# Mutating an antibody Fv against ribosomal protein eL14

Target, large ribosomal subunit protein eL14: MSAMEVGRVCVKLKGREAGRRCVIVDIIDRNYVLVTGPEDLTGVRRRRVNMSHLEPLDEKIDIERNATDEEVKAALTA

Starting Fv, with heavy chain (HC) and light chain (LC) each numbered sequentially: VH: QVQLVQSGAEVKKPGASVKVSCKASGYTFTSRFLNWVRQAPGQGLEWIGVILTSRGMPWLDQKFKDRVTITVDKSTSTAYMELSSLRSEDTAVYYCARMDLSDLPLYYWGQGTLVTVSS VL: EIVLTQSPATLSLSPGERATLSCRASESLLYTGTNQLNWFQQKPGQPPKLLIHAANKLESGVPSRFSGSGSGTDFTLTISSLEPEDFAVYFCQQSFVLFGTFGGGTKVEIK

Predicted complex (target, then binder):
Amino acid sequence: MSAMEVGRVCVKLKGREAGRRCVIVDIIDRNYVLVTGPEDLTGVRRRRVNMSHLEPLDEKIDIERNATDEEVKAALTA
Amino acid sequence: QVQLVQSGAEVKKPGASVKVSCKASGYTFTSRFLNWVRQAPGQGLEWIGVILTSRGMPWLDQKFKDRVTITVDKSTSTAYMELSSLRSEDTAVYYCARMDLSDLPLYYWGQGTLVTVSS
Amino acid sequence: EIVLTQSPATLSLSPGERATLSCRASESLLYTGTNQLNWFQQKPGQPPKLLIHAANKLESGVPSRFSGSGSGTDFTLTISSLEPEDFAVYFCQQSFVLFGTFGGGTKVEIK
């Protein structure tokens, strides 16, 4: 079972962006994380999301906490 | 060995319902997405929906949302797809198929269940 | 919503000929350096069989005459020299989003 952590690739389970991939860029508290697709890559906007609305995938990318969308995109396309 | 074994062929009348089962073995049932896909005779593949088995959480193609129910029974490692208000155009082979959490394609397919709807 | 368009619908060829099958996606399928586009072969009375995942990665046991290419939105399946067992229907499928999408298929039939 993959951990909810910075760099974790997830699938959004709820909302208009459901079924699309995103990456955790920050752990806000025990219920919320900050994610980004980024939008120009997956359609998922940078925003706070409840962890229960995410399913973690096995894949993790190497980024620092609060990485910019440009940094995330670079890691996702490397 | 991963296996998906489906229930047997069904013959139904218009207006009835059908419930197809898909029993999984050879992997951890609750860590995967399980899809339902159908194929009418001589036609292409038509995606019906997917369920996240750990949460029992389904997503359906909009054309099926009013007639299809997808569920799981974790204790038997079995998924179900029920299609109601059957019409002749629902005659098809119904498949379950599994993807992994690593963004992989539908590697494993059930043998298919022929559902025939005839008046 | 991602739409996959396959062409041609039917490809009539003889054994030994080269088959080229096209799949076009309505949006880019590239993520994590890989294209989330898969190719399946289906023979009558059988479930689809995965041939290629990630656009160009051949599945174990699939003959080397099969190859996949393309990136972003335009993808190609090539069979370099058709064998009798290759006359079948071929589908592309995207795994970029969780919700499945298949192309309409290309039937490769004997001329």
């Amino acid at each position: 079972m993959s951990a909810m952590e910075v760099g974790r690739v997830c699938v959004k389970l709820k909302g208009r962006e459901a079924g699309r991939r995103c990456v955790i860029v920050d752990i806000i508290d025990r219920n919320y994380v900050l994610v980004t697709g980024p939008e120009d890559l997956t359609g998922v906007r940078r925003r706070r999301v409840n962890m229960s609305h995410l399913e973690p995938l096995d894949e993790k990318i190497d980024i620092e906490r609060n990485a910019t969308d440009e940094e995330v995109k670079a890691a996702l396309t490397a | 060995q991963v296996q998906l074994v489906q229930s047997g062929a069904e013959v139904k009348k218009p207006g009835a319902s059908v419930k197809v089962s898909c029993k999984a073995s050879g992997y951890t049932f609750t860590s995967r997405f399980l899809n339902w896909v159908r194929q009418a005779p001589g036609q292409g593949l038509e995606w019906i929906g997917v369920i996240l088995t750990s949460r029992g959480m389904p997503w359906l193609d909009q054309k099926f949302k009013d007639r299809v129910t997808i569920t799981v029974d974790k204790s038997t490692s079995t998924a179900y797809m029920e299609l109601s208000s059957l019409r002749s155009e629902d005659t098809a082979v119904y498949y379950c198929a599994r993807m992994d959490l690593s963004d992989l394609p539908l590697y494993y397919w059930g043998q298919g269940t022929l559902v025939t709807v005839s008046s | 919503e991602i739409v996959l368009t396959q062409s041609p619908a039917t490809l009539s060829l003889s054994p030994g000929e080269r088959a080229t099958l096209s799949c076009r996606a309505s949006e880019s399928l590239l993520y994590t350096g890989t294209n989330q586009l898969n190719w399946f072969q289906q023979k009558p009375g059988q479930p689809p069989k995965l041939l290629i995942h990630a656009a160009n990665k051949l599945e174990s046991g699939v003959p080397s005459r099969f190859s996949g290419s393309g990136s972003g939105t335009d993808f190609t399946l090539t069979i370099s020299s058709l064998e009798p067992e290759d006359f079948a229907v071929y589908f592309c499928q995207q795994s970029f989003v969780l919700f499945g999408t298949f192309g309409g298929g290309t039937k490769v039939e004997i001329k």

All structures and outcomes here were predicted by computation, not measured.

## The HC CDR3 loop and LC position 31

In step 1, HC D103L produced tighter predicted binding and was carried forward. The aspartate had only grazed target R21, whereas leucine lay against both R21 and L57. A nonpolar side chain probably suited the surface formed by the target's leucine and the aliphatic stem of its arginine.

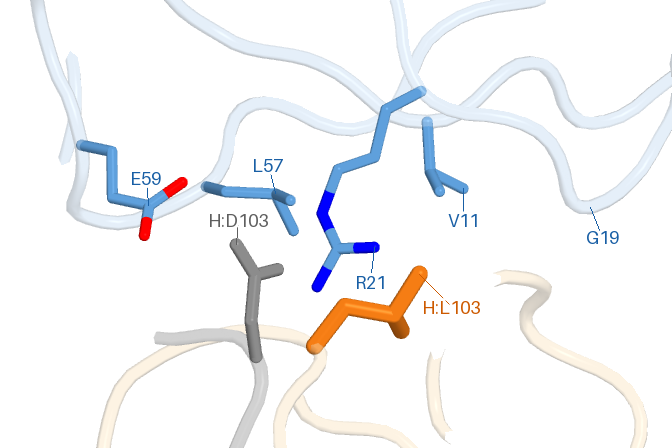
HC D103L, with the old side chain in gray, the new one in orange, and target residues including V11, R21 and L57 in blue. Here and below, any dashes link polar atoms that lie close in one sampled model; only those that persist from model to model count as bonds in the text.

After LC Y31F in step 2, modelled binding was on par with that of the running best, so tyrosine stayed. Phenylalanine preserved the contacts with target R21, T42 and L76 and added V9, suggesting that the ring mattered more than its hydroxyl.

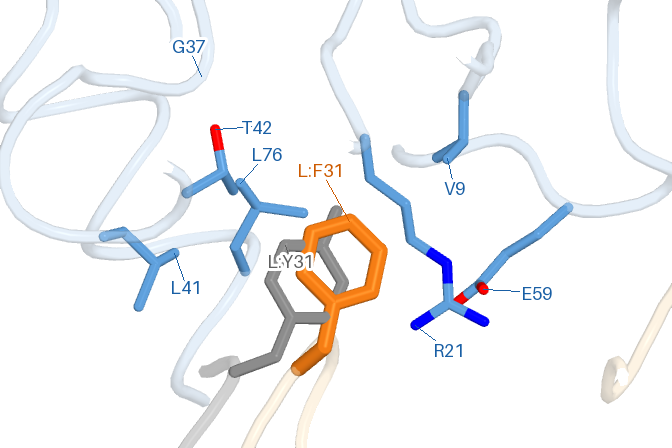
LC Y31F among target V9, R21, T42 and L76.

In step 3, HC L101K strengthened the predicted association and joined the running best. Both side chains merely brushed target D58. Elsewhere, LC L30 reached target T77 and LC Y31 hydrogen-bonded to the target G37 backbone, while LC E27 and V97 lost hold of target R20. A positive charge may have suited the acidic neighborhood, but the direct contacts did not explain the gain.

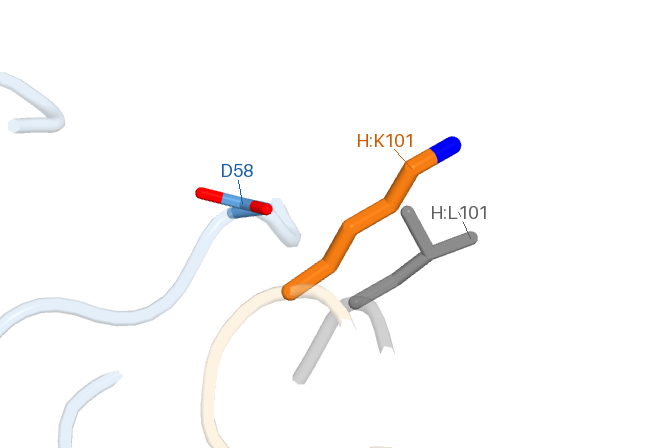
HC L101K beside target D58.

## The CDR3 loops and their neighbors around target R21

Step 4 combined LC S95H and LC L98F, and the estimated affinity fell far below that of the running best. The serine's backbone had hydrogen-bonded to target R21, and the leucine had rested against target V11 and G19, bonding backbone to backbone with G19. The discarded variant could not be placed reliably on the target. Crowding by the larger side chains was plausible, but neither mutation could be singled out.

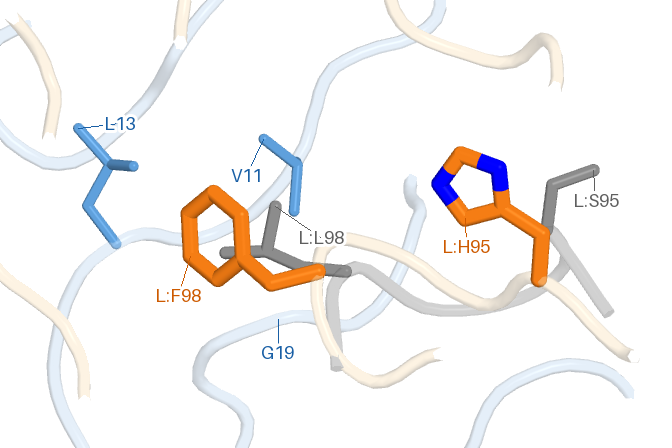
LC L98F and S95H, laid onto the earlier design's pose, with target V11, L13 and G19.

HC L103V with LC T32S, in step 5, produced weaker predicted binding and was dropped. The leucine, by then in contact with target V11 and L57, gave way to a valine that only skimmed R21. Serine preserved the hydrogen bonds to target E59 and L76 but shifted its packing from E59 to L76. Valine's shorter reach was a possible cause, although it was not tested alone.

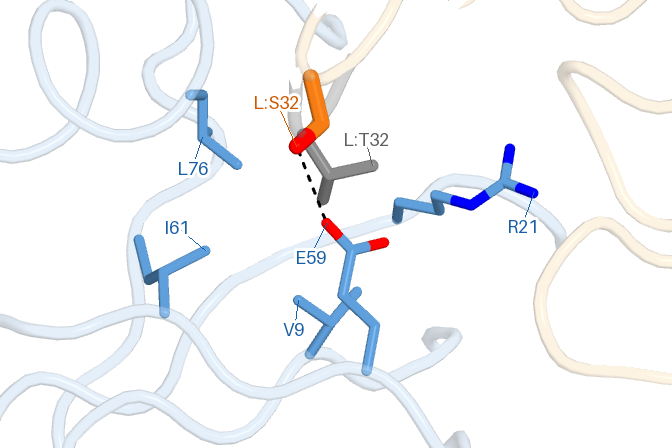
LC T32S with target E59, I61 and L76.

Computed binding after HC S102G, in step 6, matched that of the running best, which stayed unchanged. Serine had leaned on target L57, while glycine scarcely reached D58, so the serine contact apparently contributed little.

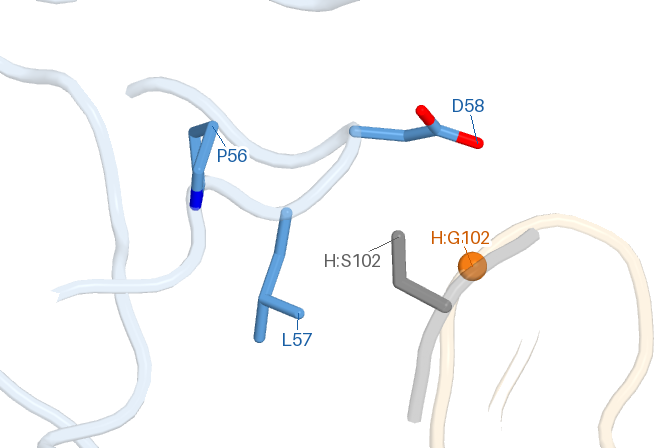
HC S102G near target P56, L57 and D58.

In step 7, HC L103V with LC S95R greatly weakened the modelled association and was set aside. Valine made no lasting contact where leucine had met target V11 and L57. Arginine retained the backbone hydrogen bond to target R21, but may have brought unwelcome bulk and positive charge near that residue. The two effects could not be separated.

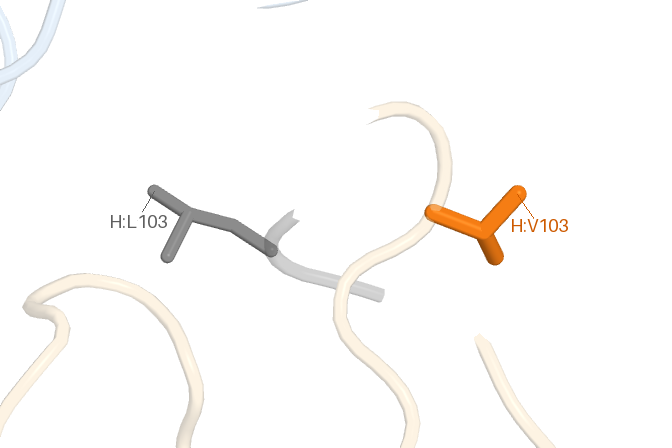
HC L103V, with the old binder laid onto the new pose and no target residue close enough to draw.

The LC F96V variant of step 8 had a lower estimated affinity than the running best, so phenylalanine remained. The backbone hydrogen bond to target R21 survived, but contact with target T42 disappeared, as did that between HC L103 and target L57. Valine was probably too short to replace the ring.

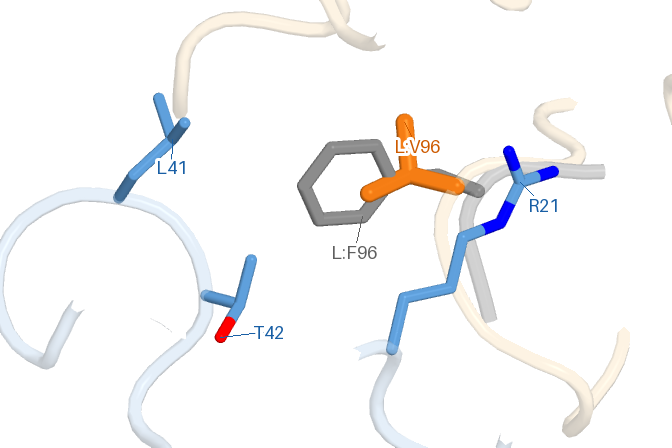
LC F96V with target R21, L41 and T42.

Step 9 retried LC Y31F, now alongside HC K101, and left predicted binding essentially unaltered; it was not adopted. Phenylalanine gave up target L41 and the hydrogen bond to the G37 backbone while gaining V9, an apparently even exchange.

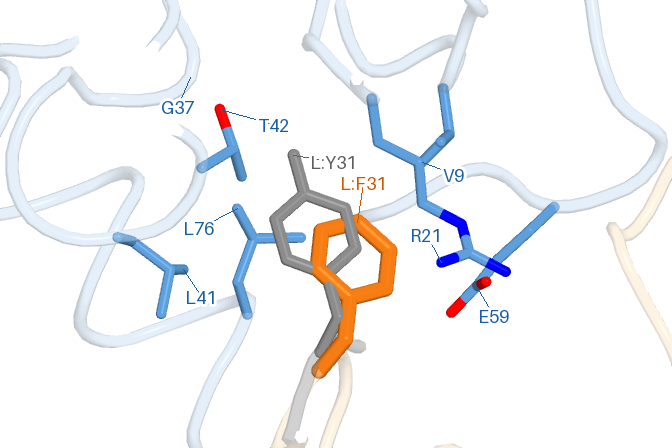
LC Y31F with target V9, G37, L41 and T42.

After the reversion HC L103D in step 10, modelled binding was worse than that of the running best, and leucine was retained. Contacts with target V11 and L57 were replaced by a glancing approach to R21. As in step 1, nonpolar packing seemed more useful than a carboxylate that formed no salt bridge.

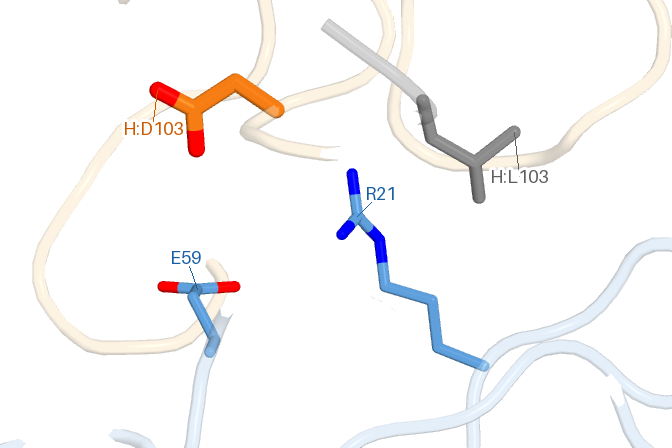
HC L103D, with the old binder laid onto the new pose, near target R21 and E59.

## The CDR1 loops and HC CDR2

In step 11, HC L52W, LC G33D and LC S95R together sharply weakened the predicted association, and none was kept. Tryptophan still touched target E55 but lost the leucine's contact with L13. Aspartate lost the glycine's backbone hydrogen bond to target L76, while arginine maintained the one to target R21. Every large loss so far had included a bulkier residue at LC 95, which implicated that position without isolating it.

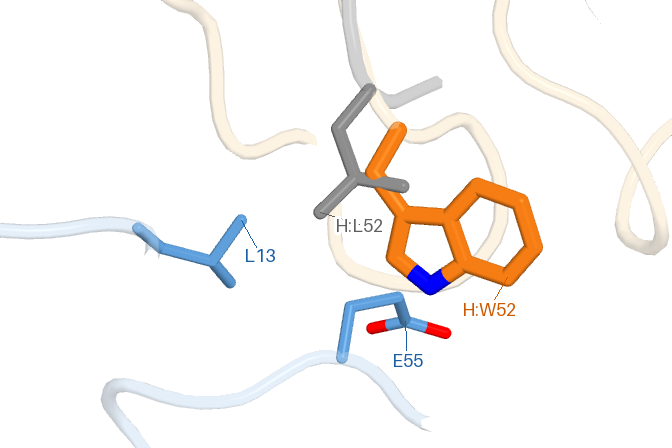
HC L52W with target L13 and E55.

Step 12 paired HC S31W with LC Y31V, giving a lower estimated affinity than the running best, which was retained. Neither residue at HC 31 engaged the target steadily. At LC 31, valine held only target R21, surrendering L41, T42, L76 and the hydrogen bond to G37. Loss of the ring was the likelier cause, though the pairing left this unproven.

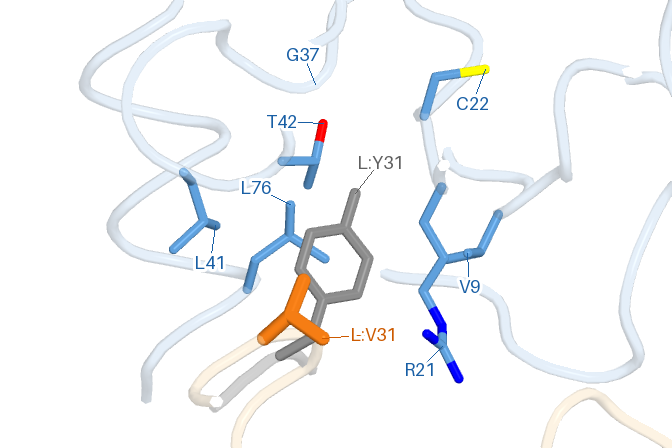
LC Y31V among target R21, G37, L41, T42 and L76.

LC T34K, in step 13, produced tighter computed binding and was carried forward. Threonine had made no stable contact, whereas lysine formed a salt bridge with target E59. Its length and charge presumably let an idle position reach the carboxylate.

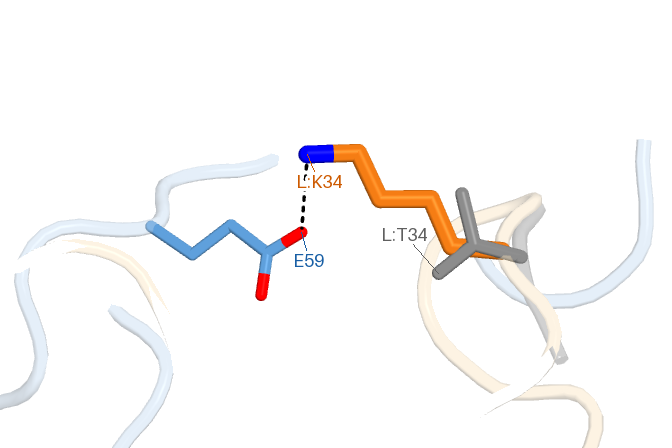
LC T34K beside target E59.

Predicted binding after LC G33H, in step 14, was level with that of the running best, so glycine stayed. Histidine preserved the backbone hydrogen bond with target L76, added bonds to the A75 and A78 backbones, and rested against A78. The contacts did not explain why these additions brought no clear benefit.

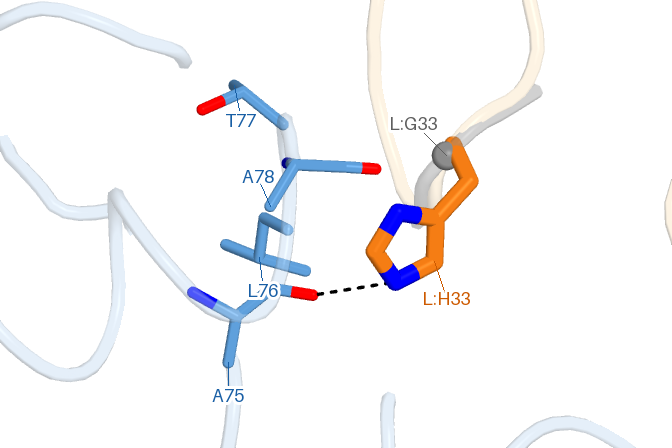
LC G33H with target A75, L76, T77 and A78.

## Target L41, T42 and the surrounding surface

In step 15, LC F96W weakened the modelled association and was rejected. Tryptophan kept the backbone hydrogen bond to target R21 but met L41 instead of T42. Meanwhile, LC Y31 gained target V9 and lost T42 and G37. Together with step 8, this suggested that phenylalanine fitted better than either a smaller or a larger side chain.

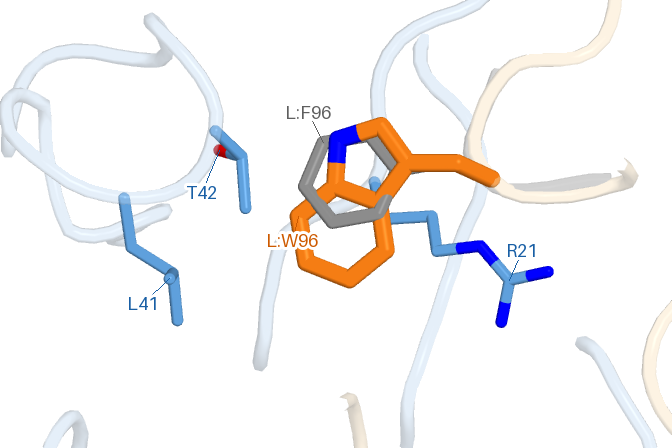
LC F96W with target R21, L41 and T42.

Step 16 combined LC Y31F, T32N and G33H; the variant's estimated affinity was higher, and it became the running best. Phenylalanine again exchanged target L41 and G37 for V9, and histidine again engaged target A75 and A78. Asparagine preserved the threonine's interactions with target E59 and L76 and also settled against L76. Because Y31F and G33H had each been neutral alone, the gain probably arose from T32N or from cooperation among these neighbors.

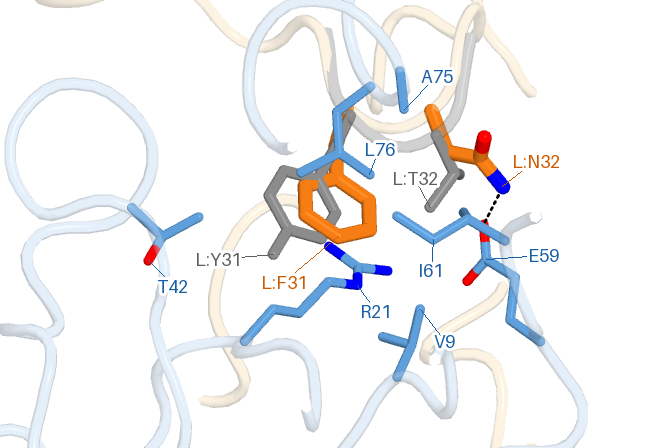
LC Y31F and T32N with target V9, R21, T42, E59 and L76.

HC P105L with LC V97T, in step 17, produced tighter predicted binding, and both were kept. HC 105 had no persistent target contact before or after, and threonine touched target R20 as valine had. However, HC K101 gained contact with target E55 and a backbone hydrogen bond with D58, and HC L104 reached target R21. Removing proline may have let HC CDR3 resettle, although neither mutation was tested separately.

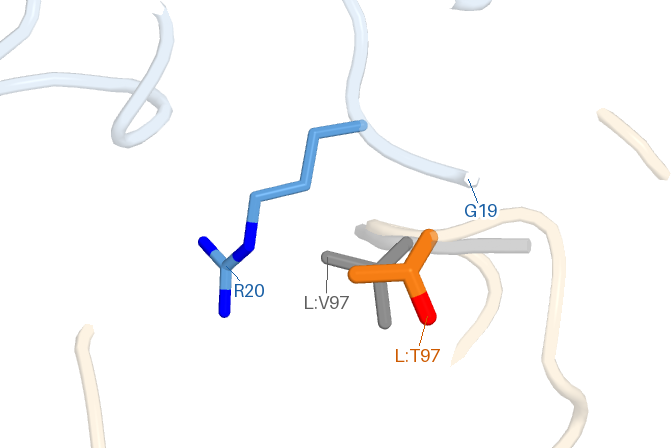
LC V97T with target G19 and R20.

## The assembled interface

The design from step 17 was the best overall, with a confidently modelled interface and far better predicted binding than the start. It carried HC L101K, D103L and P105L, together with LC Y31F, T32N, G33H, T34K and V97T.

Final sequence: VH: QVQLVQSGAEVKKPGASVKVSCKASGYTFTSRFLNWVRQAPGQGLEWIGVILTSRGMPWLDQKFKDRVTITVDKSTSTAYMELSSLRSEDTAVYYCARMDKSLLLLYYWGQGTLVTVSS VL: EIVLTQSPATLSLSPGERATLSCRASESLLFNHKNQLNWFQQKPGQPPKLLIHAANKLESGVPSRFSGSGSGTDFTLTISSLEPEDFAVYFCQQSFTLFGTFGGGTKVEIK

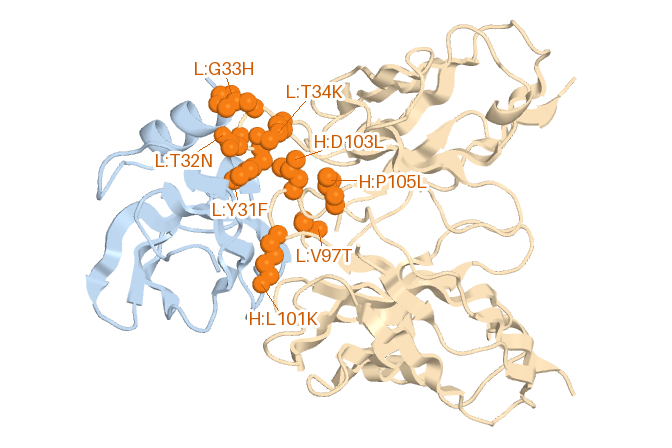
The final complex, with the target in pale blue, the binder in pale orange, and side chains that differ from the start as orange spheres.

In LC CDR1, the predictions favored an aromatic ring at position 31 against target R21, T42 and L76, and a lysine at 34 to pair with target E59. LC N32 and H33, favored in combination with F31, supplied hydrogen bonds to target E59 and the target's C-terminal backbone. In LC CDR3, the preferred arrangement retained a small serine at 95, phenylalanine at 96 against target T42, and leucine at 98 against target V11 and G19.

In HC CDR3, the predictions favored lysine at 101, near acidic target E55 and D58, and leucine over aspartate at 103. In the final model, however, it was HC L104 that covered target R21 and L57. HC L52, R55, M57 and W59 surrounded target L13 in both the starting and final designs, with R55 forming a salt bridge to target E55, though none was probed alone.

The predictions argued against valine or tryptophan at LC 96 and aspartate at HC 103. On the less certain evidence of combined mutations, they also disfavored valine at LC 31 or HC 103 and, most markedly, bulky side chains at LC 95.